# Fitting a helical minibinder to a baseplate wedge protein

A phenylalanine on one helix of the target, a baseplate wedge protein, marked the site studied here. Around it lay leucines, isoleucines and tyrosines, bordered by loops bearing acidic residues. A 71-residue minibinder laid two helices across this surface.

Target sequence: MSNGTKVSLFDTINDYLSELKAASVLVKFDDDQYRKYCYKPKLLCYDIYGNPELYFIILLMNDMADVKEFNKKTAYMLPKNYMSILTSYIYNSEKSAIDSYNTKYSD

Starting binder: SSSAISEEELRRLFQFLISKLRAMIKFAEFLEENEIDEEEREELRKILREMMRKMRRLLAILIAAMKEQEE

Backbone model:
Amino acid sequence: MSNGTKVSLFDTINDYLSELKAASVLVKFDDDQYRKYCYKPKLLCYDIYGNPELYFIILLMNDMADVKEFNKKTAYMLPKNYMSILTSYIYNSEKSAIDSYNTKYSD
Amino acid sequence: SSSAISEEELRRLFQFLISKLRAMIKFAEFLEENEIDEEEREELRKILREMMRKMRRLLAILIAAMKEQEE
């Protein structure tokens, strides 16, 4: 894969990113919070939403691909009500798969 | 405020997003947990970033649809 810089197709993505940003909540960290959450989006996800599994949504909201990029004093966050809906969709899908797996392996 | 996406379609698109997120989480863990040339790791991170940006667009569409259903 080359590091090509052809971005013509991706220019239309910026319009949708503006809509995403408008739907987001901007969270600002004081110094104590920054030290607590820097490089720890999983912990932030747990503290805010009660569920660490979807921490990658936080990375998505901020155009980050890696936990090591989570190093700013602000973060765009998905509102809790929308995150709850996402979590419920995970439960519906995973419960079916987990029930099949557990039946098979009796653990 | 018009409803363009049915609730079943919305659920399926969210499930698709979550499935891709889990693959991307495993990919990101692979990049952190294995000994990879720095140059190769950076190339793979660019691929992950491109995937994340596509999922971010999908998330934006789905959030807009969810906001419409709240009204």

Nothing was measured experimentally; all structures and binding outcomes were computational predictions. A script chose substitutions in the binder, and each candidate was built from and compared with the best design so far, called the reference.

## 1. E32K and I63Y

In terms of predicted binding, E32K with I63Y was a large step backward, and no reliable pose emerged. In helix 1, Glu32 had lain near the target's similarly charged Asp66, while Ile63 in helix 2 had packed against target Leu78 and Tyr82. A bulky tyrosine may have crowded that contact, but neither substitution was tested alone.

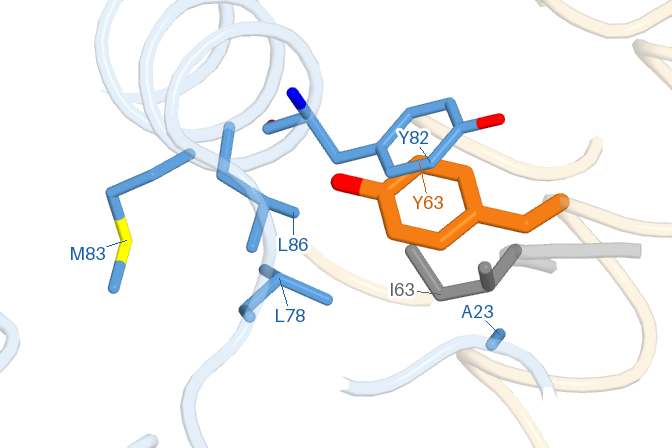
I63Y overlaid on the earlier pose near target Leu78 and Tyr82, with the old side chain gray, the new one orange and target residues blue. Here and below, any dashes link polar atoms that lie close in one sampled model; some don't hold up in repeat predictions, and the text doesn't count them.

## 2. R45E

Predicted affinity after R45E stood far below that of the reference, and the binder could not be placed confidently. Arg45 in helix 2 had formed a salt bridge with target Asp66. Glutamate put a negative charge beside an acidic loop, so repulsion was a plausible cause.

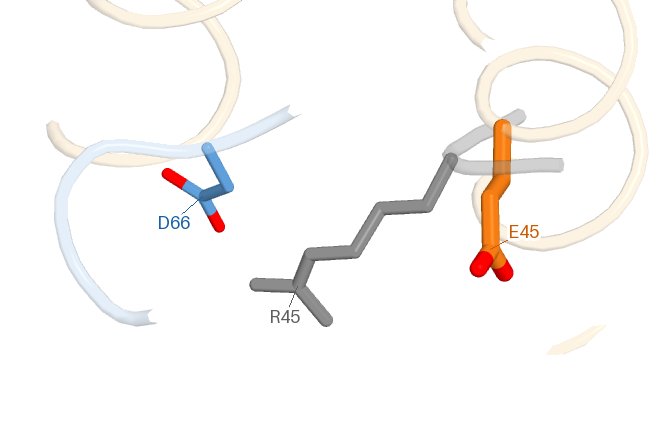
R45E overlaid on the earlier pose beside target Asp66.

## 3. R11Q and M66I

The candidate carrying R11Q and M66I was predicted to bind better, and became the reference. Gln11 in helix 1 packed against target Tyr89 as arginine had, and Ile66 in helix 2 kept methionine's contacts with target Tyr82 and Ile85. Shorter side chains have less freedom to lose on binding, which may have helped, but the unchanged contacts explained neither the gain nor which substitution supplied it.

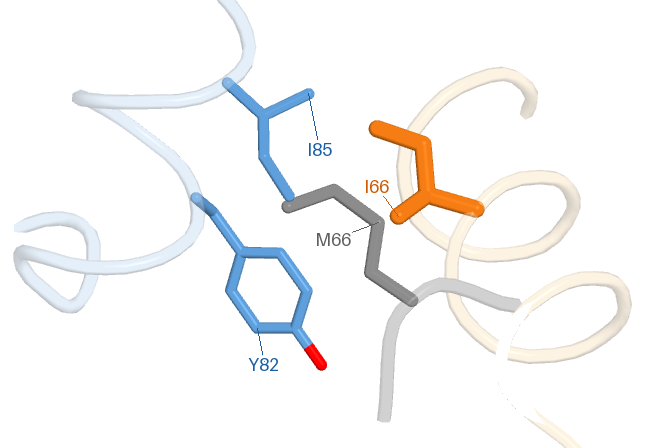
M66I beside target Tyr82 and Ile85.

## 4. A28D and K67F

In the calculations, A28D with K67F appeared to compromise binding severely, leaving no dependable pose. Ala28 in helix 1 had grazed target Phe56, and Lys67 in helix 2 had rested on target Tyr82. Either a carboxylate beside a nonpolar ring or a rigid ring replacing flexible lysine could have been responsible.

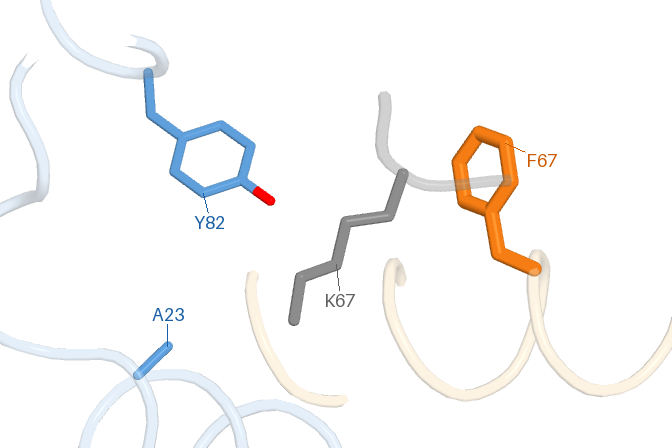
K67F overlaid on the earlier pose near target Ala23 and Tyr82.

## 5. R45E and A60Y

The R45E, A60Y form was predicted to grip the target far less tightly, and its placement was uncertain. Besides reversing the charge facing target Asp66, it enlarged the binder's Ala60, which had nestled against target Tyr16, Leu17 and Leu20. Tyrosine might have been too large there, but R45E alone had already caused a comparable predicted loss.

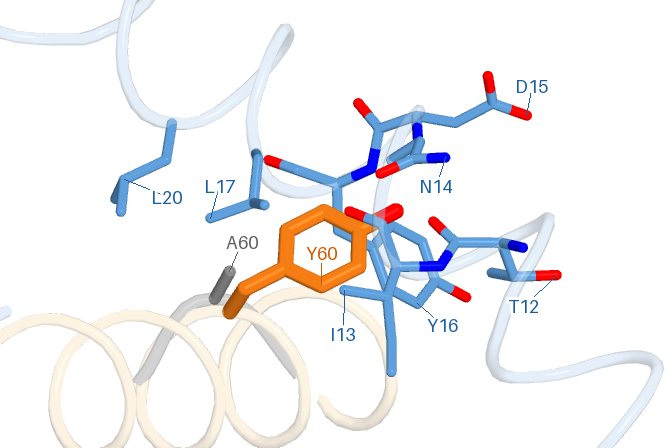
A60Y overlaid on the earlier pose near target Tyr16, Leu17 and Leu20.

## 6. R49F, K67R and E70V

For R49F, K67R and E70V together, the prediction was much weaker binding, with no trustworthy pose. All three lay in helix 2. Arg49 had packed on target Ala65 and paired with target Glu69, Lys67 had met target Tyr82, and Glu70 had brushed target Ile85. This candidate could not separate their effects.

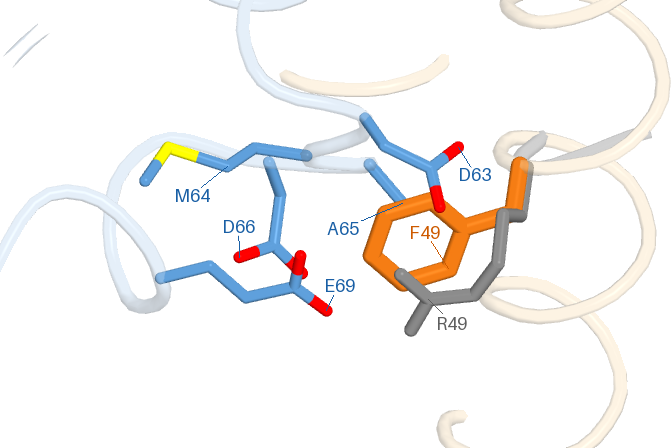
R49F overlaid on the earlier pose near target Ala65, Asp66 and Glu69.

## 7. R49F

In predicted binding, R49F alone was a major step backward, again without a credible pose. Phenylalanine could not replace arginine's salt bridge to target Glu69, and its nonpolar ring probably suited these acidic surroundings poorly. This substitution was enough to account for the preceding loss, leaving K67R and E70V unjudged.

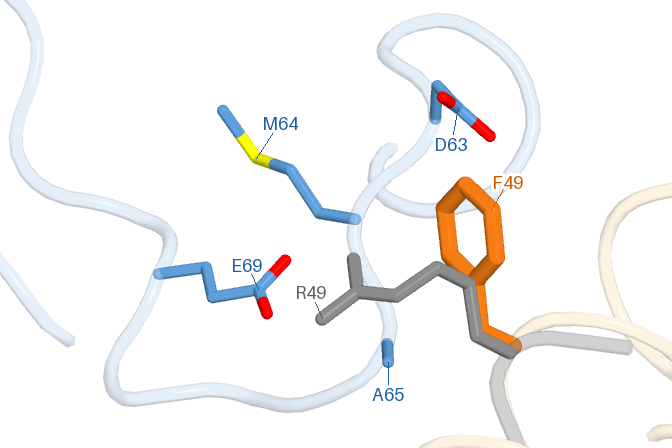
R49F overlaid on the earlier pose near target Asp63, Ala65 and Glu69.

## 8. Q15S

Computed affinity after Q15S stood about level with the reference, which was retained. Gln15 in helix 1 had packed against target Ser93, whereas the shorter serine made no lasting contact. Elsewhere, binder Glu7 and Arg49 gained hydrogen bonds to target Tyr89 and the Asp63 backbone, respectively, while binder Met55 left target Leu60. The Ser93 contact seemed dispensable.

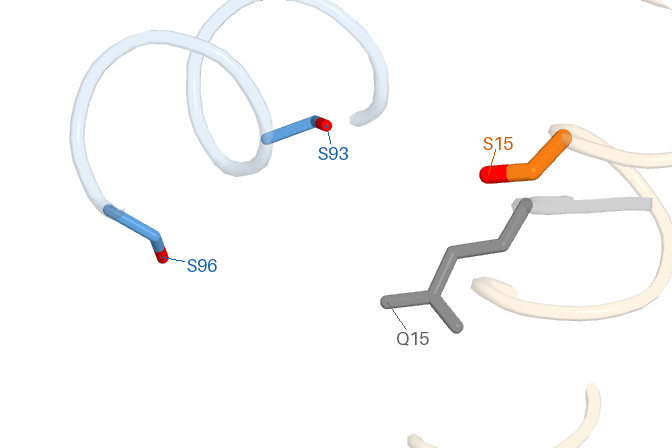
Q15S near target Ser93 and Ser96.

## 9. M52R

The M52R candidate was predicted to bind worse than the reference. Met52 in helix 2 had packed against target Phe56, Leu59, Leu60 and Ala65. Arginine lost the first three and lay along the target's Asp63 to Ala65 loop, forming a salt bridge and a backbone hydrogen bond with Asp63. These polar interactions apparently did not repay the lost nonpolar packing, although other contacts also changed, including loss of the bridge from binder Arg45 to target Asp66.

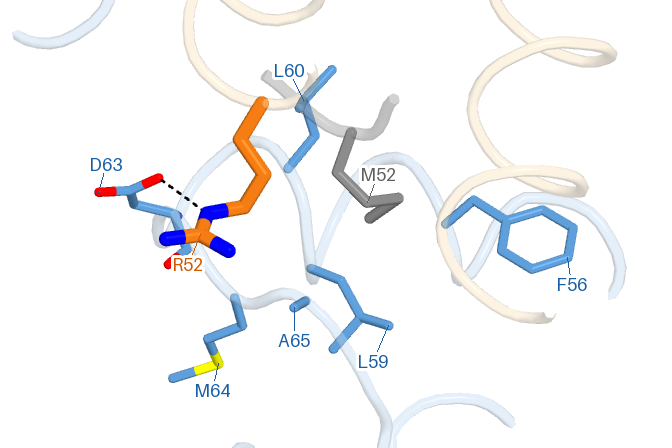
M52R among target Phe56, Leu59, Leu60, Asp63 and Ala65.

## 10. Q15N, M52F and E70L

Together, Q15N, M52F and E70L appeared to boost computed binding, and all were carried forward. Asn15 only skimmed target Tyr89 and Ser93. Phe52 kept its position nonpolar, though of methionine's partners only target Ala65 remained in this model. Leu70 packed on target Tyr82 and Ile85, a nonpolar surface that glutamate had hardly reached.

Binder Gln11 also gained a hydrogen bond to the target's Tyr89 backbone. The added packing offered one explanation, but no substitution was isolated. Binder Arg45 lost its salt bridge despite the gain, suggesting that R45E had suffered from more than a missing bridge.

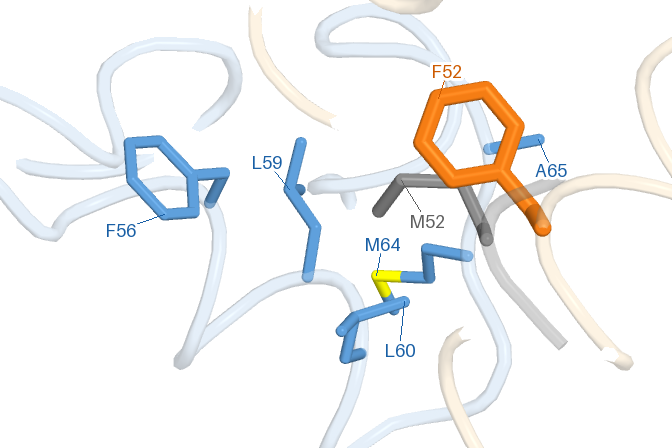
M52F near target Phe56, Leu59, Leu60 and Ala65.

## 11. L17F and R56Q

The L17F, R56Q form was predicted to grip more tightly and became the reference. In helix 1, Leu17 had made no persistent target contact, but phenylalanine reached target Ile57 and Leu60. In helix 2, Gln56 kept arginine's packing on target Leu20 and Leu60 and its hydrogen bond to the Leu60 backbone. It traded target Leu17 for Tyr16 and added a hydrogen bond to Asp63.

A neutral amide may have suited this partly nonpolar site. However, the pose also shifted, with binder Arg49 replacing Arg53 as the salt-bridge partner of target Asp63, so the credit could not be divided.

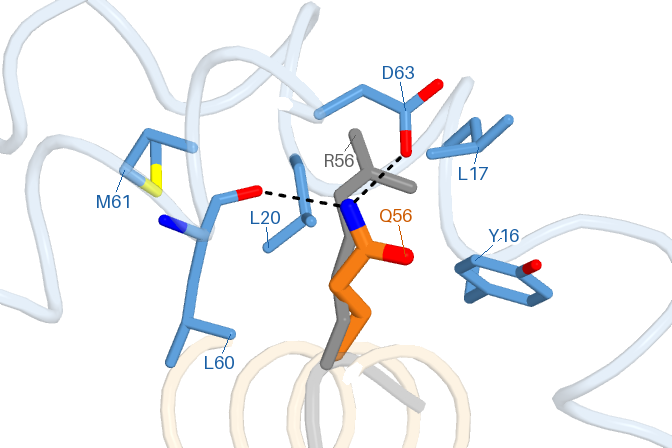
R56Q among target Tyr16, Leu20, Leu60 and Asp63.

## 12. R57Q

For R57Q, the prediction was no real difference, and the reference stayed. Gln57 in helix 2 packed on target Tyr16 as arginine had and added a hydrogen bond to it, while binder Arg49 lost its bridge to target Asp63. The changes may have offset each other, or both may have mattered little.

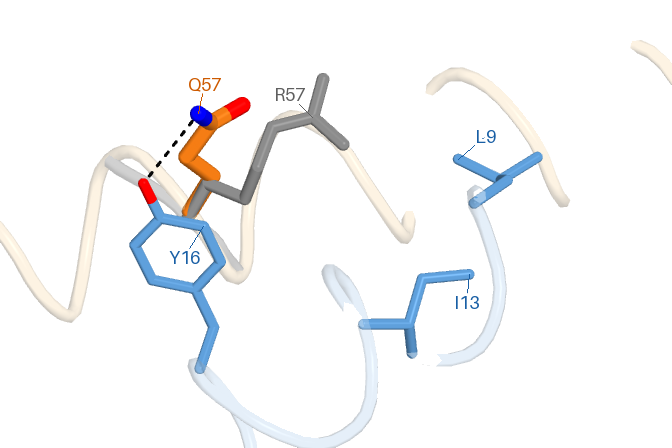
R57Q near target Leu9, Ile13 and Tyr16.

## 13. F14V

In terms of predicted binding, F14V was an improvement, and it became the reference. Valine in helix 1 touched the same target residues as phenylalanine: Leu86, Tyr89 and Ile90. The smaller side chain may have fitted more comfortably among them, but the contacts did not explain the gain. Indeed, binder Glu7 lost its hydrogen bond to target Tyr89.

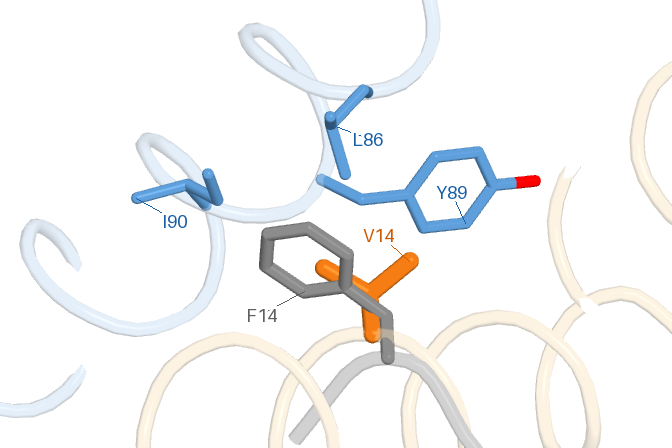
F14V against target Leu86, Tyr89 and Ile90.

## 14. Q11Y and L59D

Expected affinity after Q11Y and L59D fell far below that of the reference, and no convincing pose was found. Binder Gln11 had packed on target Tyr89 and hydrogen-bonded to its backbone. Leu59 in helix 2 had sat against target Leu20, Leu60 and Met61. Burying aspartate among these nonpolar residues seemed the likelier problem, though the tyrosine could not be excluded.

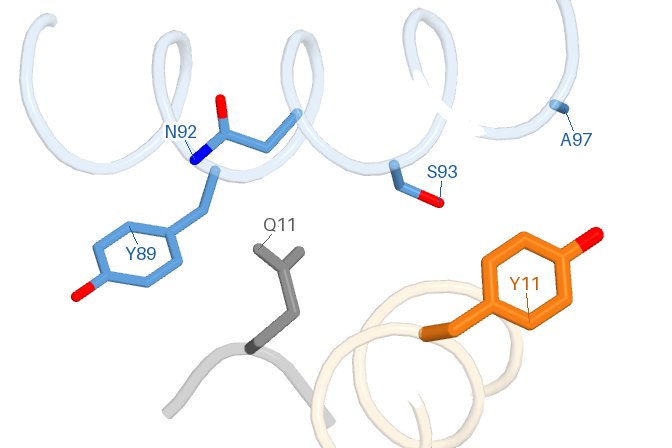
Q11Y overlaid on the earlier pose near target Tyr89, Asn92 and Ser93.

## 15. E7K and A65V

The candidate with E7K and A65V was expected to bind about as well as the reference, and was not adopted. At the binder's position 7, in helix 1, lysine grazed target Tyr89 just as glutamate had. At its position 65, in helix 2, neither alanine nor valine engaged the target consistently. Both positions seemed peripheral.

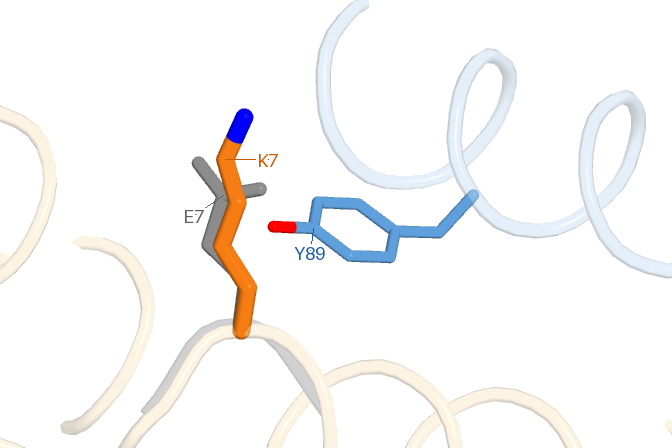
E7K beside target Tyr89.

## 16. E7K and F17Y

E7K with F17Y appeared neutral in the calculations, leaving the reference in place. Binder Lys7 again brushed target Tyr89. Binder Phe17 had packed on target Ile57, whereas the more polar tyrosine only skimmed target Leu60. Binder Leu21 and Met24 picked up contacts with those two residues, respectively, perhaps compensating, and binder Glu29 gained a hydrogen bond to target Tyr55.

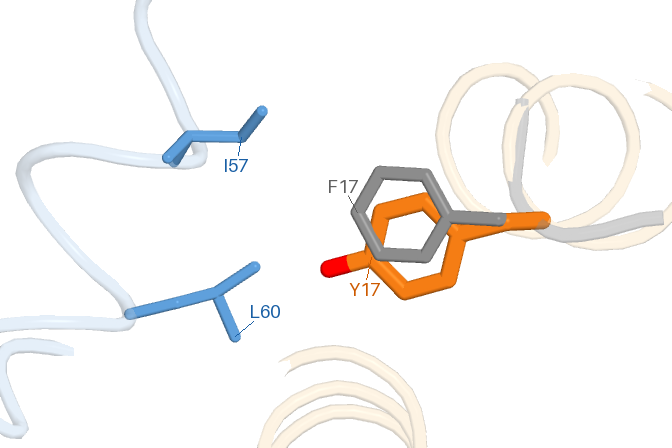
F17Y near target Ile57 and Leu60.

## 17. E7K

The form with E7K alone was predicted to grip about as tightly, and was not kept. Its slight contact with target Tyr89 was unchanged. Charge at this edge evidently mattered little, which suggested that A65V and F17Y had also been roughly neutral.

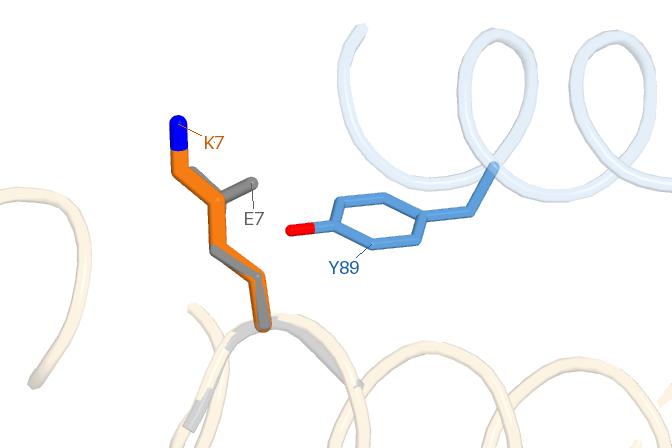
E7K on its own beside target Tyr89.

## 18. Q11N

For Q11N, the computed verdict was little difference, so glutamine stayed. The shorter asparagine still packed on target Tyr89 but lost the backbone hydrogen bond. Binder Ile18 and Leu21 gained packing on target Leu54, while binder Val14 left target Ile90. The hydrogen bond therefore seemed replaceable.

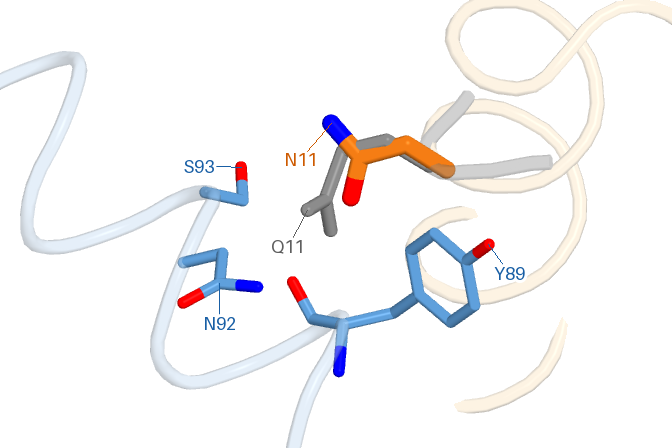
Q11N near target Tyr89, Asn92 and Ser93.

## 19. N15H, F52Y and L62F

In predicted binding, N15H, F52Y and L62F together were a large step backward, with no reliable pose. Binder Asn15 and Leu62 had only grazed target Ser93 and Leu86, respectively. Binder Phe52 had by then settled against target Phe56, Leu59, Leu60 and the Asp63 to Ala65 loop. An added hydroxyl might have fitted poorly there, but the new rings at the other two positions could also have interfered.

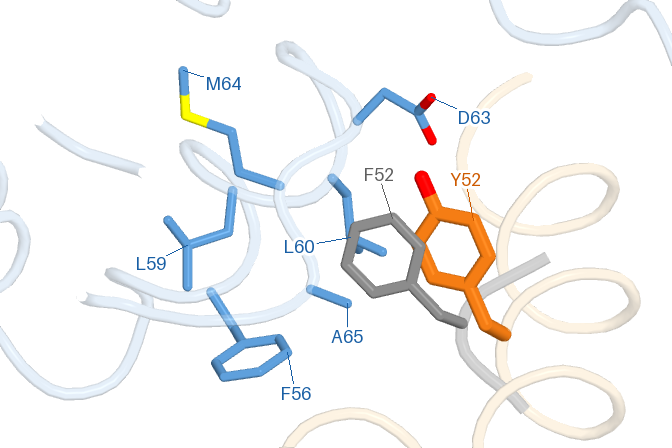
F52Y overlaid on the earlier pose among target Phe56, Leu59, Leu60 and Ala65.

## The final design

The best design was candidate 13, carrying R11Q, F14V, Q15N, L17F, M52F, R56Q, M66I and E70L. It was predicted to bind far better than the starting design, with a confidently modelled interface.

Final binder: SSSAISEEELQRLVNFFISKLRAMIKFAEFLEENEIDEEEREELRKILREMFRKMQRLLAILIAAIKEQLE

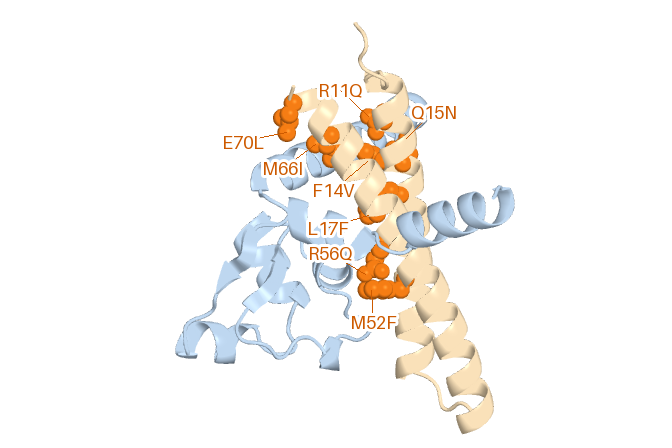
The final complex, with the target pale blue, the binder pale orange and side chains differing from the start as orange spheres.

## What the target asks of a binder

The predictions favored nonpolar packing around target Phe56, Ile57 and Leu60, supplied by binder Phe17, Met24, Ile25, Phe52, Met55 and Leu59. Binder Gln56 combined packing with hydrogen bonds to the target's Leu60 backbone and Asp63. Aliphatic side chains covered the neighboring patches: binder Val14 and Ile18 by target Ile90, and Ile63, Ile66 and Leu70 by target Tyr82. Valine was preferred to phenylalanine at position 14, although several other choices were tested only in combination.

At the acidic borders, the models favored keeping the binder's arginines at 45 and 49, even though individual salt bridges came and went. Binder positions 7, 11, 15, 57 and 65 tolerated some variation. The clearest things to avoid were glutamate at 45, phenylalanine at 49 and arginine at 52. More tentatively, the predictions argued against aspartate at 28 or 59 and tyrosine at 52, 60 or 63, each of which appeared only alongside other substitutions.